Interviewer: A phenylalanine on one of the target's helices sits amid a hydrophobic patch bordered by charged side chains. The target is a CRISPR-associated protein, Cas_Csd1, from Streptomyces, possibly a single domain of it, and the binder is an 84-residue minibinder.

The target sequence: MTTTQPSPAHLCGQLYATLHTLRAIGKRDRQLANDSFLDRAKRHPGPQLREHLKKAGEHLLAARTRGPKHGQAADEVFRAIADFVPPNGRFPDYLDTKSQADFASGFHSQFGKYALTHDALFR

The starting binder: MINLNFFDPDKINEILSKNGEYSPFKKQLKRVKKEIKEASKKKVSKKKMKEIAKSLLVLIFIALAIDPNPLPDDYKEAHKEVKE

Predicted complex (target, then binder):
């Protein structure tokens, strides 16, 4: 069965939303959703996503320390990273304007799903 | 059932260890290694096996983010298993 796969840029946006959500649950930090941070990430997803991935373990452990509800949500969100990893293991280093729109679409769509489930834990 | 034979925890642990004396990912890797060992001893649900496979893929992918060279065969197999 052949299906249309999301673009690499869209996947990067979904992953960025996942890392943002994990950081928000673990540290109450919402900076990744700020316009300047989002603009930087969508222009240069490779370097930005690699940096945030390196910190994901710290955010997971921080969430577990906050309590069982935060820990459970963070475990779920951490595993969700697997849903958005590219098959070739590589992120684009740079996105043109059209691909930046795909990134933004992926981010907002995926974060919307996390917000419906975990909003109370972002505080 | 999802096949976990592609997993090489020593290789992943080596890459994760290169990034400092302490790594939060080493704690997560120990947890995943325990889950794989338990799954090899008794039957676990399809859902649980998929969760284990996802946890493993995440750690392999993070290892690639730290040291992208070479692209490990473990990543390709783990990605395939999660998609199946």
């Amino acid at each position: 069965m052949t299906t249309t796969q999301p673009s690499p840029a869209h996947l990067c946006g979904q992953l960025y939303a996942t890392l943002h959500t994990l950081r928000a649950i673990g540290k109450r930090d919402r900076q990744l959703a700020n316009d300047s941070f989002l603009d930087r990430a969508k222009r240069h997803p490779g370097p930005q996503l690699r940096e945030h991935l390196k910190k994901a373990g710290e955010h997971l452990l921080a969430a577990r320390t906050r309590g069982p509800k935060h820990g459970q949500a963070a475990d779920e969100v951490f595993r969700a990273i697997a849903d958005f990893v590219p098959p070739n293991g590589r992120f684009p280093d740079y996105l043109d304007t059209k691909s930046q729109a795909d990134f933004a679409s992926g981010f907002h769509s995926q974060f919307g799903k996390y917000a419906l489930t975990h909003d109370a834990l972002f505080r | 059932m999802i096949n976990l034979n592609f997993f090489d925890p020593d290789k992943i642990n080596e890459i994760l260890s290169k990034n400092g004396e302490y790594s939060p990912f080493k704690k997560q890797l120990k947890r995943v290694k325990k889950e794989i060992k338990e799954a090899s001893k008794k039957k676990v649900s399809k859902k649980k096996m998929k969760e284990i496979a996802k946890s493993l893929l995440v750690l392999i992918f993070i290892a690639l983010a730290i040291d992208p060279n070479p692209l490990p065969d473990d990543y390709k197999e783990a990605h395939k298993e999660v998609k199946e």

How do they meet?

Designer: The binder's second and third helices cover the patch around that residue, target Phe78, while its fourth lies along a target loop. All structures and outcomes here are computed predictions about the interface, not measurements.

Interviewer: One design changes binder isoleucine 62 to tryptophan and alanine 65 to glutamine. The originals touch target Phe78 and Leu53, respectively. Suppose I claim it binds better than the start. Do you agree?

Designer: I disagree; it is predicted to bind far worse, and the start stays. No reliable bound arrangement emerges. Tryptophan may crowd the patch, or glutamine may bury a polar group, but their effects can't be separated.

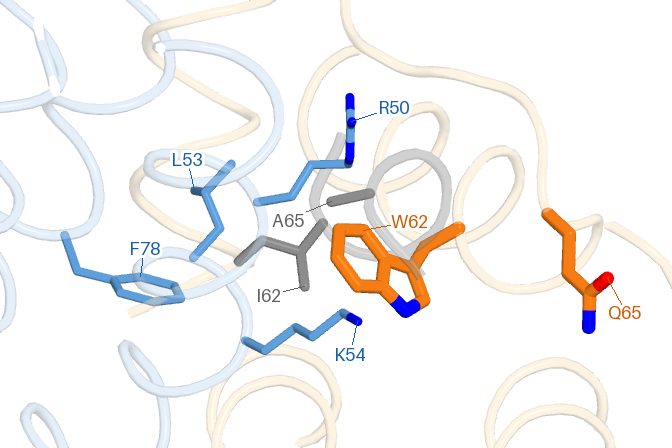
Isoleucine 62 to tryptophan and alanine 65 to glutamine, overlaid on the earlier pose, with old side chains gray, new ones orange, and target Arg50, Leu53, Lys54 and Phe78 blue. Here and below, any dashes link polar atoms that lie close in one sampled model; the text follows the consensus of the predictions, so the two can differ.

Interviewer: Binder Tyr22, in the second helix, just grazes target Leu61. True or false: tyrosine 22 to phenylalanine favors binding.

Designer: False; predicted binding is about the same, so tyrosine stays. Phenylalanine makes no lasting target contact, and the hydroxyl seems to contribute little.

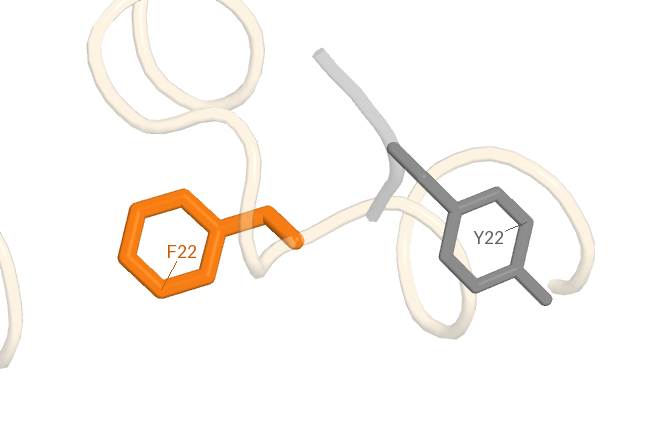
Tyrosine 22 to phenylalanine, with the old binder overlaid on the new pose.

Interviewer: Binder Ala65, in the third helix, rests against target Leu53. How do you rate alanine 65 to leucine?

Designer: Beneficial, most likely, with a large predicted gain, making this the best design so far. Leucine reaches target Arg50 as well as Leu53, while binder Ile62 shifts from target Phe78 to Leu53. The longer nonpolar side chain probably fills space that alanine leaves empty.

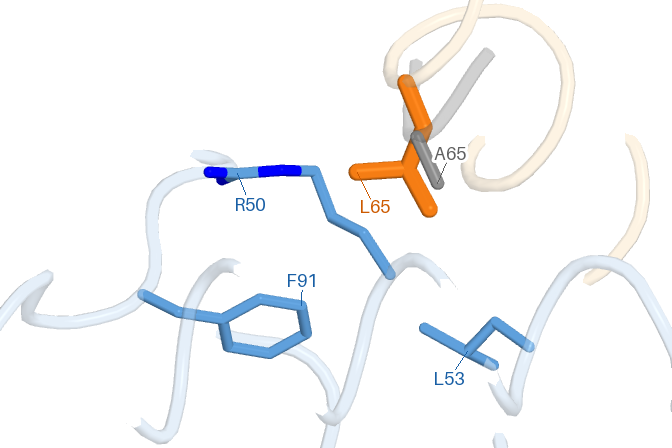
Alanine 65 to leucine, with target Arg50, Leu53 and Phe91.

Interviewer: Keeping that leucine, take arginine 31 to lysine with tyrosine 75 to phenylalanine. The arginine touches target Arg64 and pairs with Asp75; the tyrosine lines the target loop, hydrogen bonding to Pro86's backbone. Does binding become more or less favorable?

Designer: It is essentially unaffected in the prediction, and neither is kept. Lysine preserves the salt bridge, and phenylalanine retains much of the loop packing, which may explain why the lost hydrogen bond is tolerated.

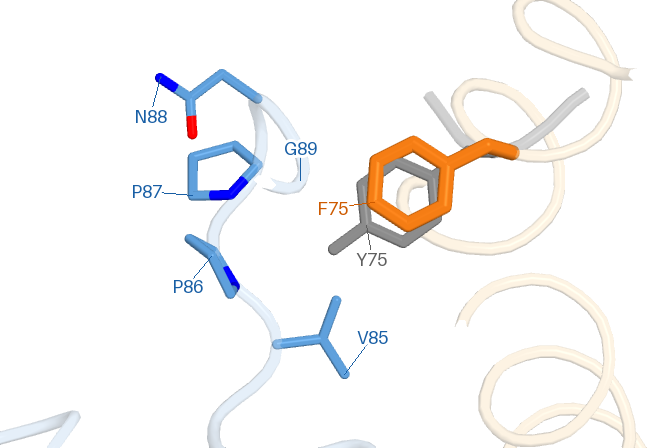
Tyrosine 75 to phenylalanine, beside target Val85 through Gly89.

Interviewer: Binder Pro24 sits against target Gly57, Glu58 and Leu61. What does proline 24 to alanine do to binding strength?

Designer: Predicted strength holds level, so proline stays. Alanine touches the same residues, suggesting either compact side chain fits. A salt bridge also appears between binder Glu21 and target Lys54, without evident benefit.

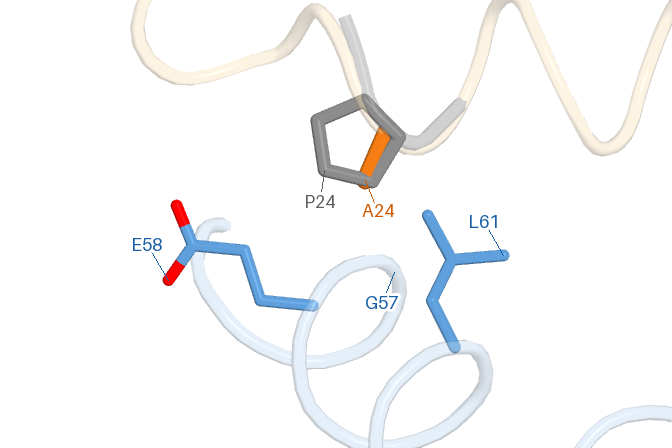
Proline 24 to alanine, with target Gly57, Glu58 and Leu61.

Interviewer: In the fourth helix, binder Lys83 hydrogen bonds to target Asp83's backbone. Agree or disagree: lysine 83 to arginine makes a better binder.

Designer: Disagree; it is predicted to be about equal and isn't kept. Arginine additionally leans on target Asp83 and bonds to Ala82's backbone, but so near the chain's end, flexibility may offset those contacts.

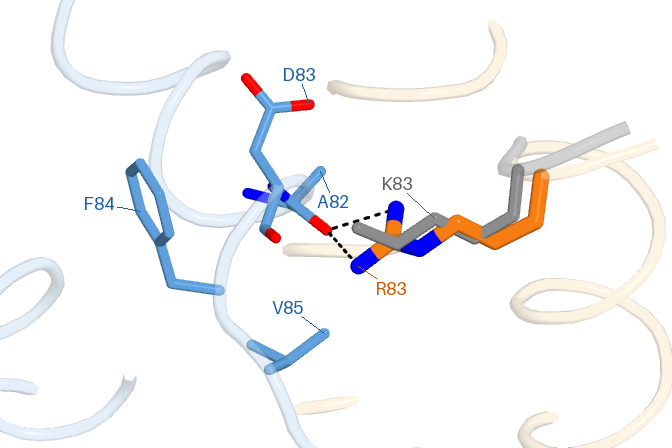
Lysine 83 to arginine, beside target Ala82 through Val85.

Interviewer: Binder Phe6, in a loop, has no stable target contact, whereas Phe61 nestles among target Leu53, Val85, Pro86, Gly89 and Phe91. True or false: phenylalanine 6 to lysine with phenylalanine 61 to leucine favors binding.

Designer: False; modelled binding hardly moves, and neither carries forward. Leucine holds only target Leu53 and Val85. Those may be the contacts that matter, although the mutations could also offset each other.

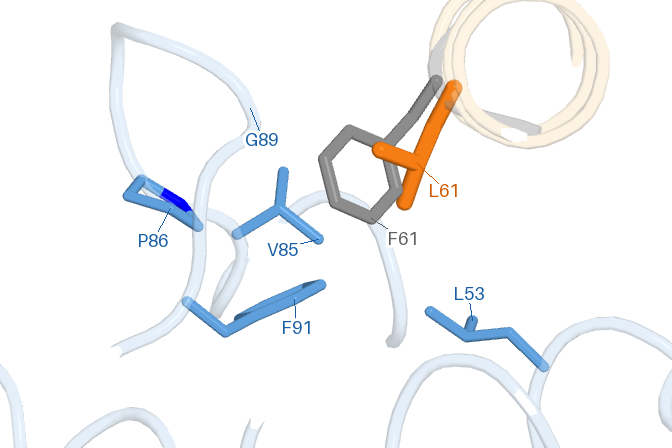
Phenylalanine 61 to leucine, with target Leu53, Val85, Pro86, Gly89 and Phe91.

Interviewer: Binder Val58, in the third helix, meets target Phe78, Ile81 and Ala82. Rate valine 58 to methionine.

Designer: Harmful, most likely, with a large predicted loss, so valine stays. Methionine still touches target Phe78 and Ile81 but loses Ala82, and binder Gln28 loses target Leu60. I infer that the helices sit too close here for the longer side chain.

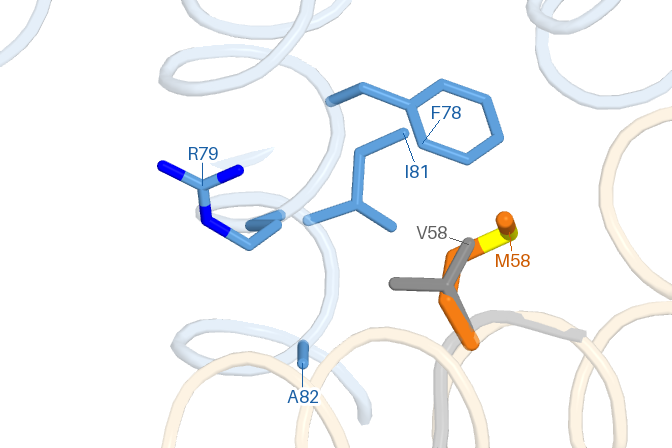
Valine 58 to methionine, with target Phe78, Arg79, Ile81 and Ala82.

Interviewer: Binder Phe25 contacts target Lys54, Ala56, Gly57 and Phe78, and binder Leu57 covers target Ala82 and Val85. How do phenylalanine 25 to histidine and leucine 57 to glutamate together affect the favorability of binding?

Designer: It goes down in the prediction, and both are dropped. Histidine loses target Ala56 and Phe78, glutamate loses Val85, and binder Tyr75 loses its hydrogen bond to the loop. Polar groups probably suit this greasy surface poorly, though either mutation could be responsible.

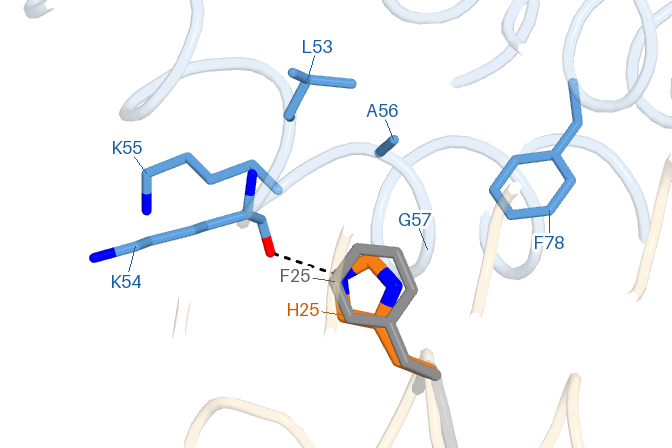
Phenylalanine 25 to histidine, with target Leu53 through Gly57 and Phe78.

Interviewer: Binder Arg31 bridges to target Asp75 but lies against the similarly charged Arg64. What is the impact of arginine 31 to isoleucine?

Designer: Computed binding strength is about unchanged, so arginine stays. Isoleucine only brushes target Arg64. Losing an attraction and a repulsion together may roughly cancel.

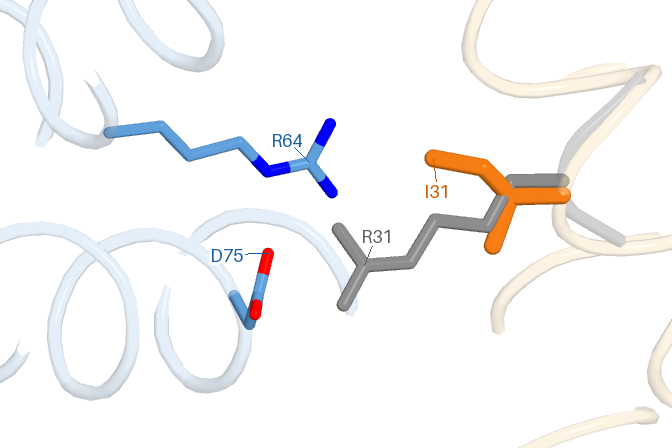
Arginine 31 to isoleucine, with target Arg64 and Asp75.

Interviewer: Binder Ser40, in the second helix, has no persistent target contact. Would you agree that serine 40 to aspartate binds better?

Designer: No, it is predicted to be about equal and is set aside. Aspartate finds no partner either, so its charge probably matters little to the interface.

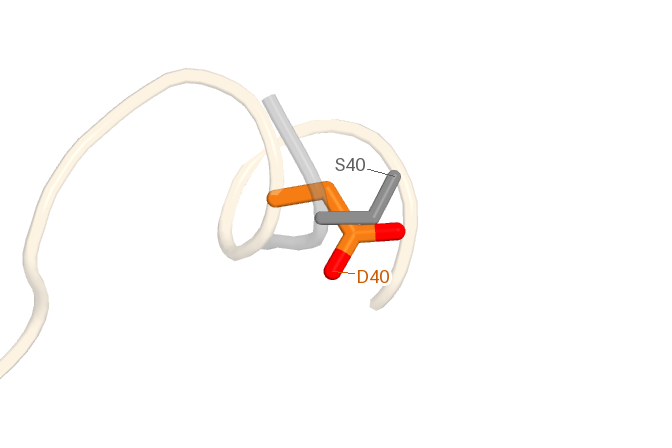
Serine 40 to aspartate on the binder.

Interviewer: Binder Ala78 makes no regular target contact, and Lys83 bonds to target Asp83's backbone. True or false: alanine 78 to leucine with lysine 83 to asparagine favors binding.

Designer: True, by the prediction, and both join the best design so far. Asparagine bonds to target Ala82's backbone instead, while leucine stays clear of the target. Leucine might steady the fourth helix, but the contacts don't clearly explain the gain, and neither mutation can take sole credit.

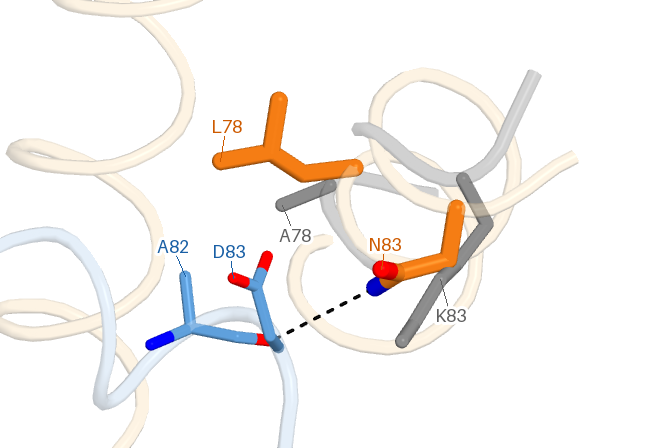
Alanine 78 to leucine and lysine 83 to asparagine, with target Ala82 and Asp83.

Interviewer: The binder's own Lys54, in the third helix, touches target Ala82 and forms a salt bridge with Asp83. How do you rate lysine 54 to tyrosine?

Designer: Most likely harmful, by a wide predicted margin, so lysine stays. The binder can't be placed with confidence, leaving no contacts to read. Tyrosine cannot form that salt bridge, and its rigid ring may also fit badly.

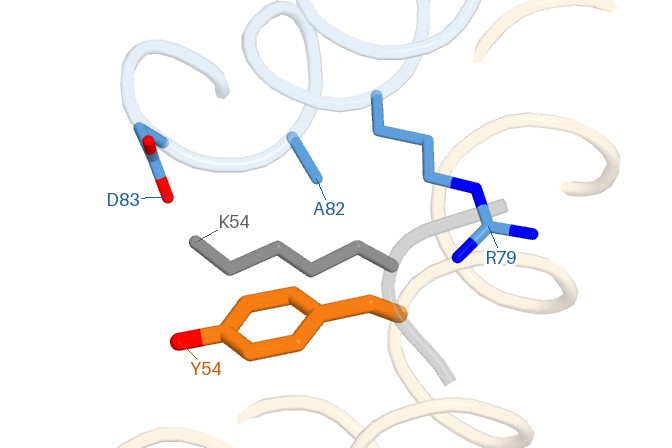
Lysine 54 to tyrosine, with target Arg79, Ala82 and Asp83.

Interviewer: Binder Gln28 lies against target Leu60 and Phe78 and hydrogen bonds to Arg64. How does glutamine 28 to glutamate affect the thermodynamics?

Designer: Predicted favorability is much the same, and glutamine stays. Glutamate keeps the packing and forms a salt bridge with target Arg64, but binder Arg31 loses its bridge to target Asp75. One charge pair may simply replace another.

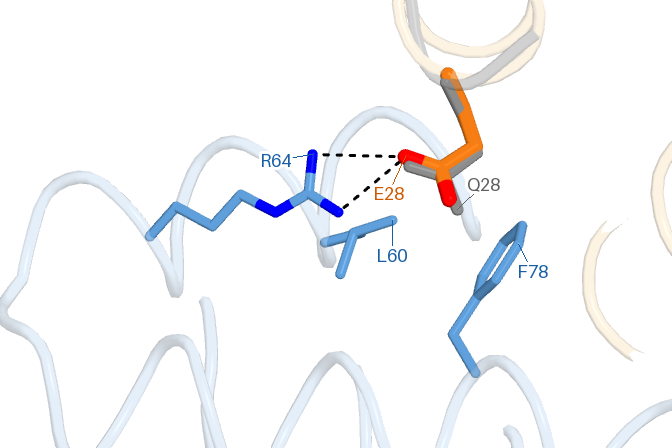
Glutamine 28 to glutamate, with target Leu60, Arg64 and Phe78.

Interviewer: From those same glutamine contacts, what does glutamine 28 to tyrosine do to binding strength?

Designer: Expected strength is roughly unaffected, so it isn't adopted. The ring rests on target Leu60, Arg64 and Phe78 without the hydrogen bond. There seems to be room here to trade polar bonding for packing.

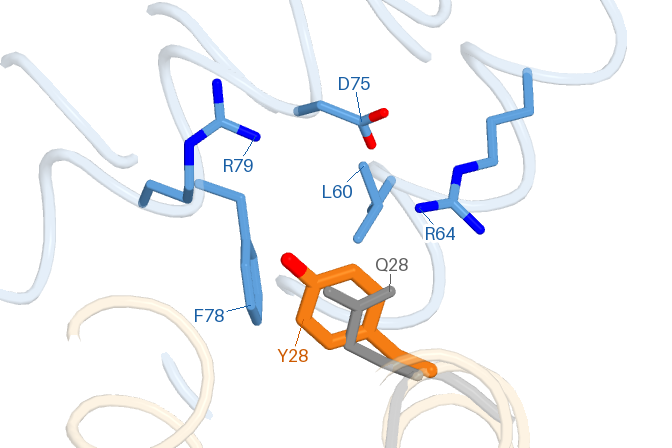
Glutamine 28 to tyrosine, with target Leu60, Arg64, Asp75, Phe78 and Arg79.

Interviewer: Return to binder Lys54, touching target Ala82 and paired with Asp83. My claim is that lysine 54 to arginine binds better. Agree or disagree?

Designer: Disagree; the prediction is about equal, and lysine remains. Arginine keeps both interactions and adds contact with target Arg79, close to its like charge. Set beside tyrosine, this suggests the position needs a flexible, positive side chain.

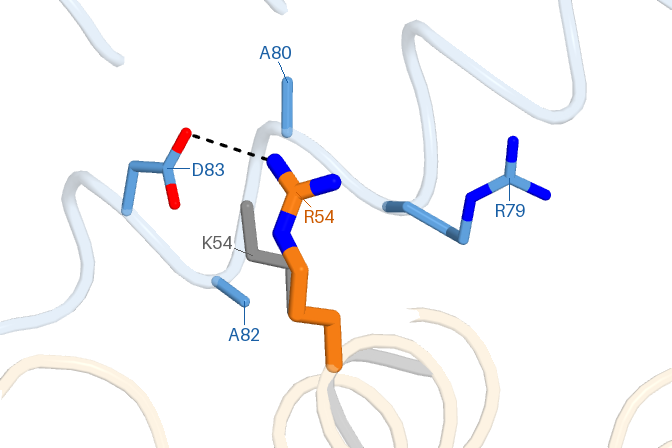
Lysine 54 to arginine, with target Arg79, Ala80, Ala82 and Asp83.

Interviewer: In the best design so far, binder Tyr22 leans on target Lys54. True or false: tyrosine 22 to leucine favors binding.

Designer: False; computed binding is much as before, so tyrosine remains. Leucine makes the same contact, which apparently needs no aromatic ring.

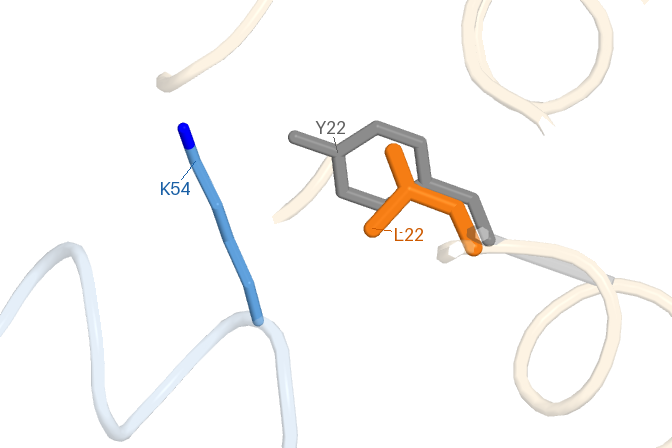
Tyrosine 22 to leucine, with target Lys54.

Interviewer: Binder Arg31 still adjoins target Arg64 and pairs with Asp75. Rate the charge reversal, arginine 31 to glutamate.

Designer: Neutral, most likely, going by the prediction, and it isn't kept. Glutamate pairs with target Arg64 instead. With both charges nearby, this spot seems able to accommodate either sign, or none, as with isoleucine.

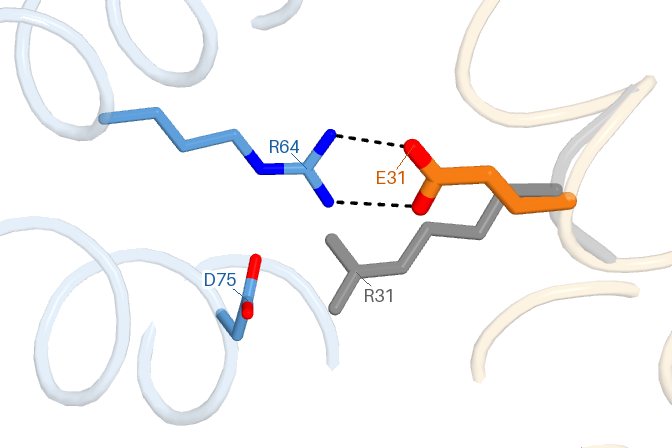
Arginine 31 to glutamate, with target Arg64 and Asp75.

Interviewer: Binder Pro72, in the fourth helix, has no sustained target contact. How does proline 72 to lysine affect the favorability of binding?

Designer: It goes up in the prediction, so lysine is kept. It doesn't engage the target either, and binder Glu51 loses a salt bridge to target Arg79, so contacts don't explain the gain. Replacing proline might let the helix settle differently.

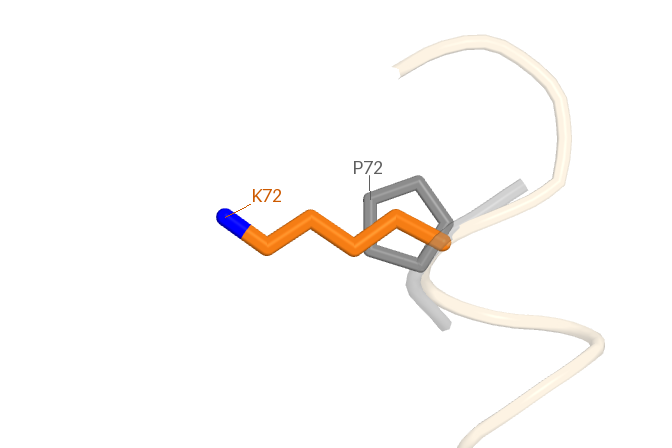
Proline 72 to lysine on the binder.

Interviewer: Which design ranks highest overall?

Designer: The one combining alanine 65 to leucine, proline 72 to lysine, alanine 78 to leucine and lysine 83 to asparagine. It is predicted to bind far better than the start, with a confidently modelled interface.

Its sequence: MINLNFFDPDKINEILSKNGEYSPFKKQLKRVKKEIKEASKKKVSKKKMKEIAKSLLVLIFIALLIDPNPLKDDYKELHKEVNE

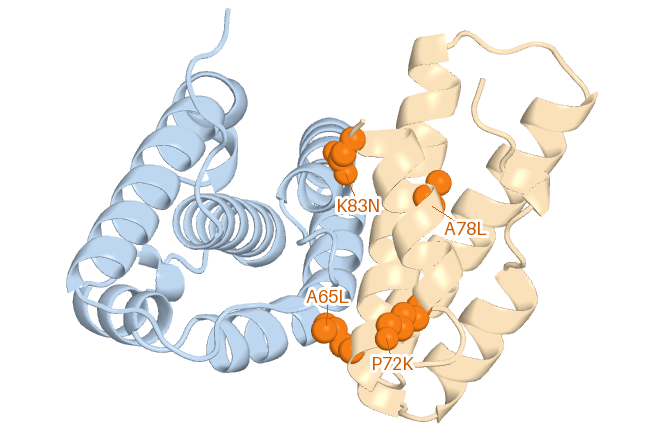
The whole final complex, with the target pale blue, the binder pale orange and side chains that differ from the start as orange spheres.

Interviewer: What does this target want from a binder?

Designer: The predictions favor a nonpolar center with carefully matched sizes: leucine at binder position 65 against target Arg50 and Leu53, and compact valine at 58 against target Phe78, Ile81 and Ala82. Hydrophobic residues at binder positions 25, 57, 61 and 62 complete it, though the evidence there comes from paired mutations. Beside that center, the predictions favor lysine or arginine at binder position 54, facing target Asp83, while binder Tyr75 and His79 line the target loop.

Binder positions 22, 24, 28, 31 and 40 tolerate the alternatives considered. In the fourth helix, Lys72 and the pairing of Leu78 with Asn83 are favored, for uncertain reasons. The predictions argue against methionine at 58, tyrosine at 54, tryptophan at 62 combined with glutamine at 65, and histidine at 25 combined with glutamate at 57.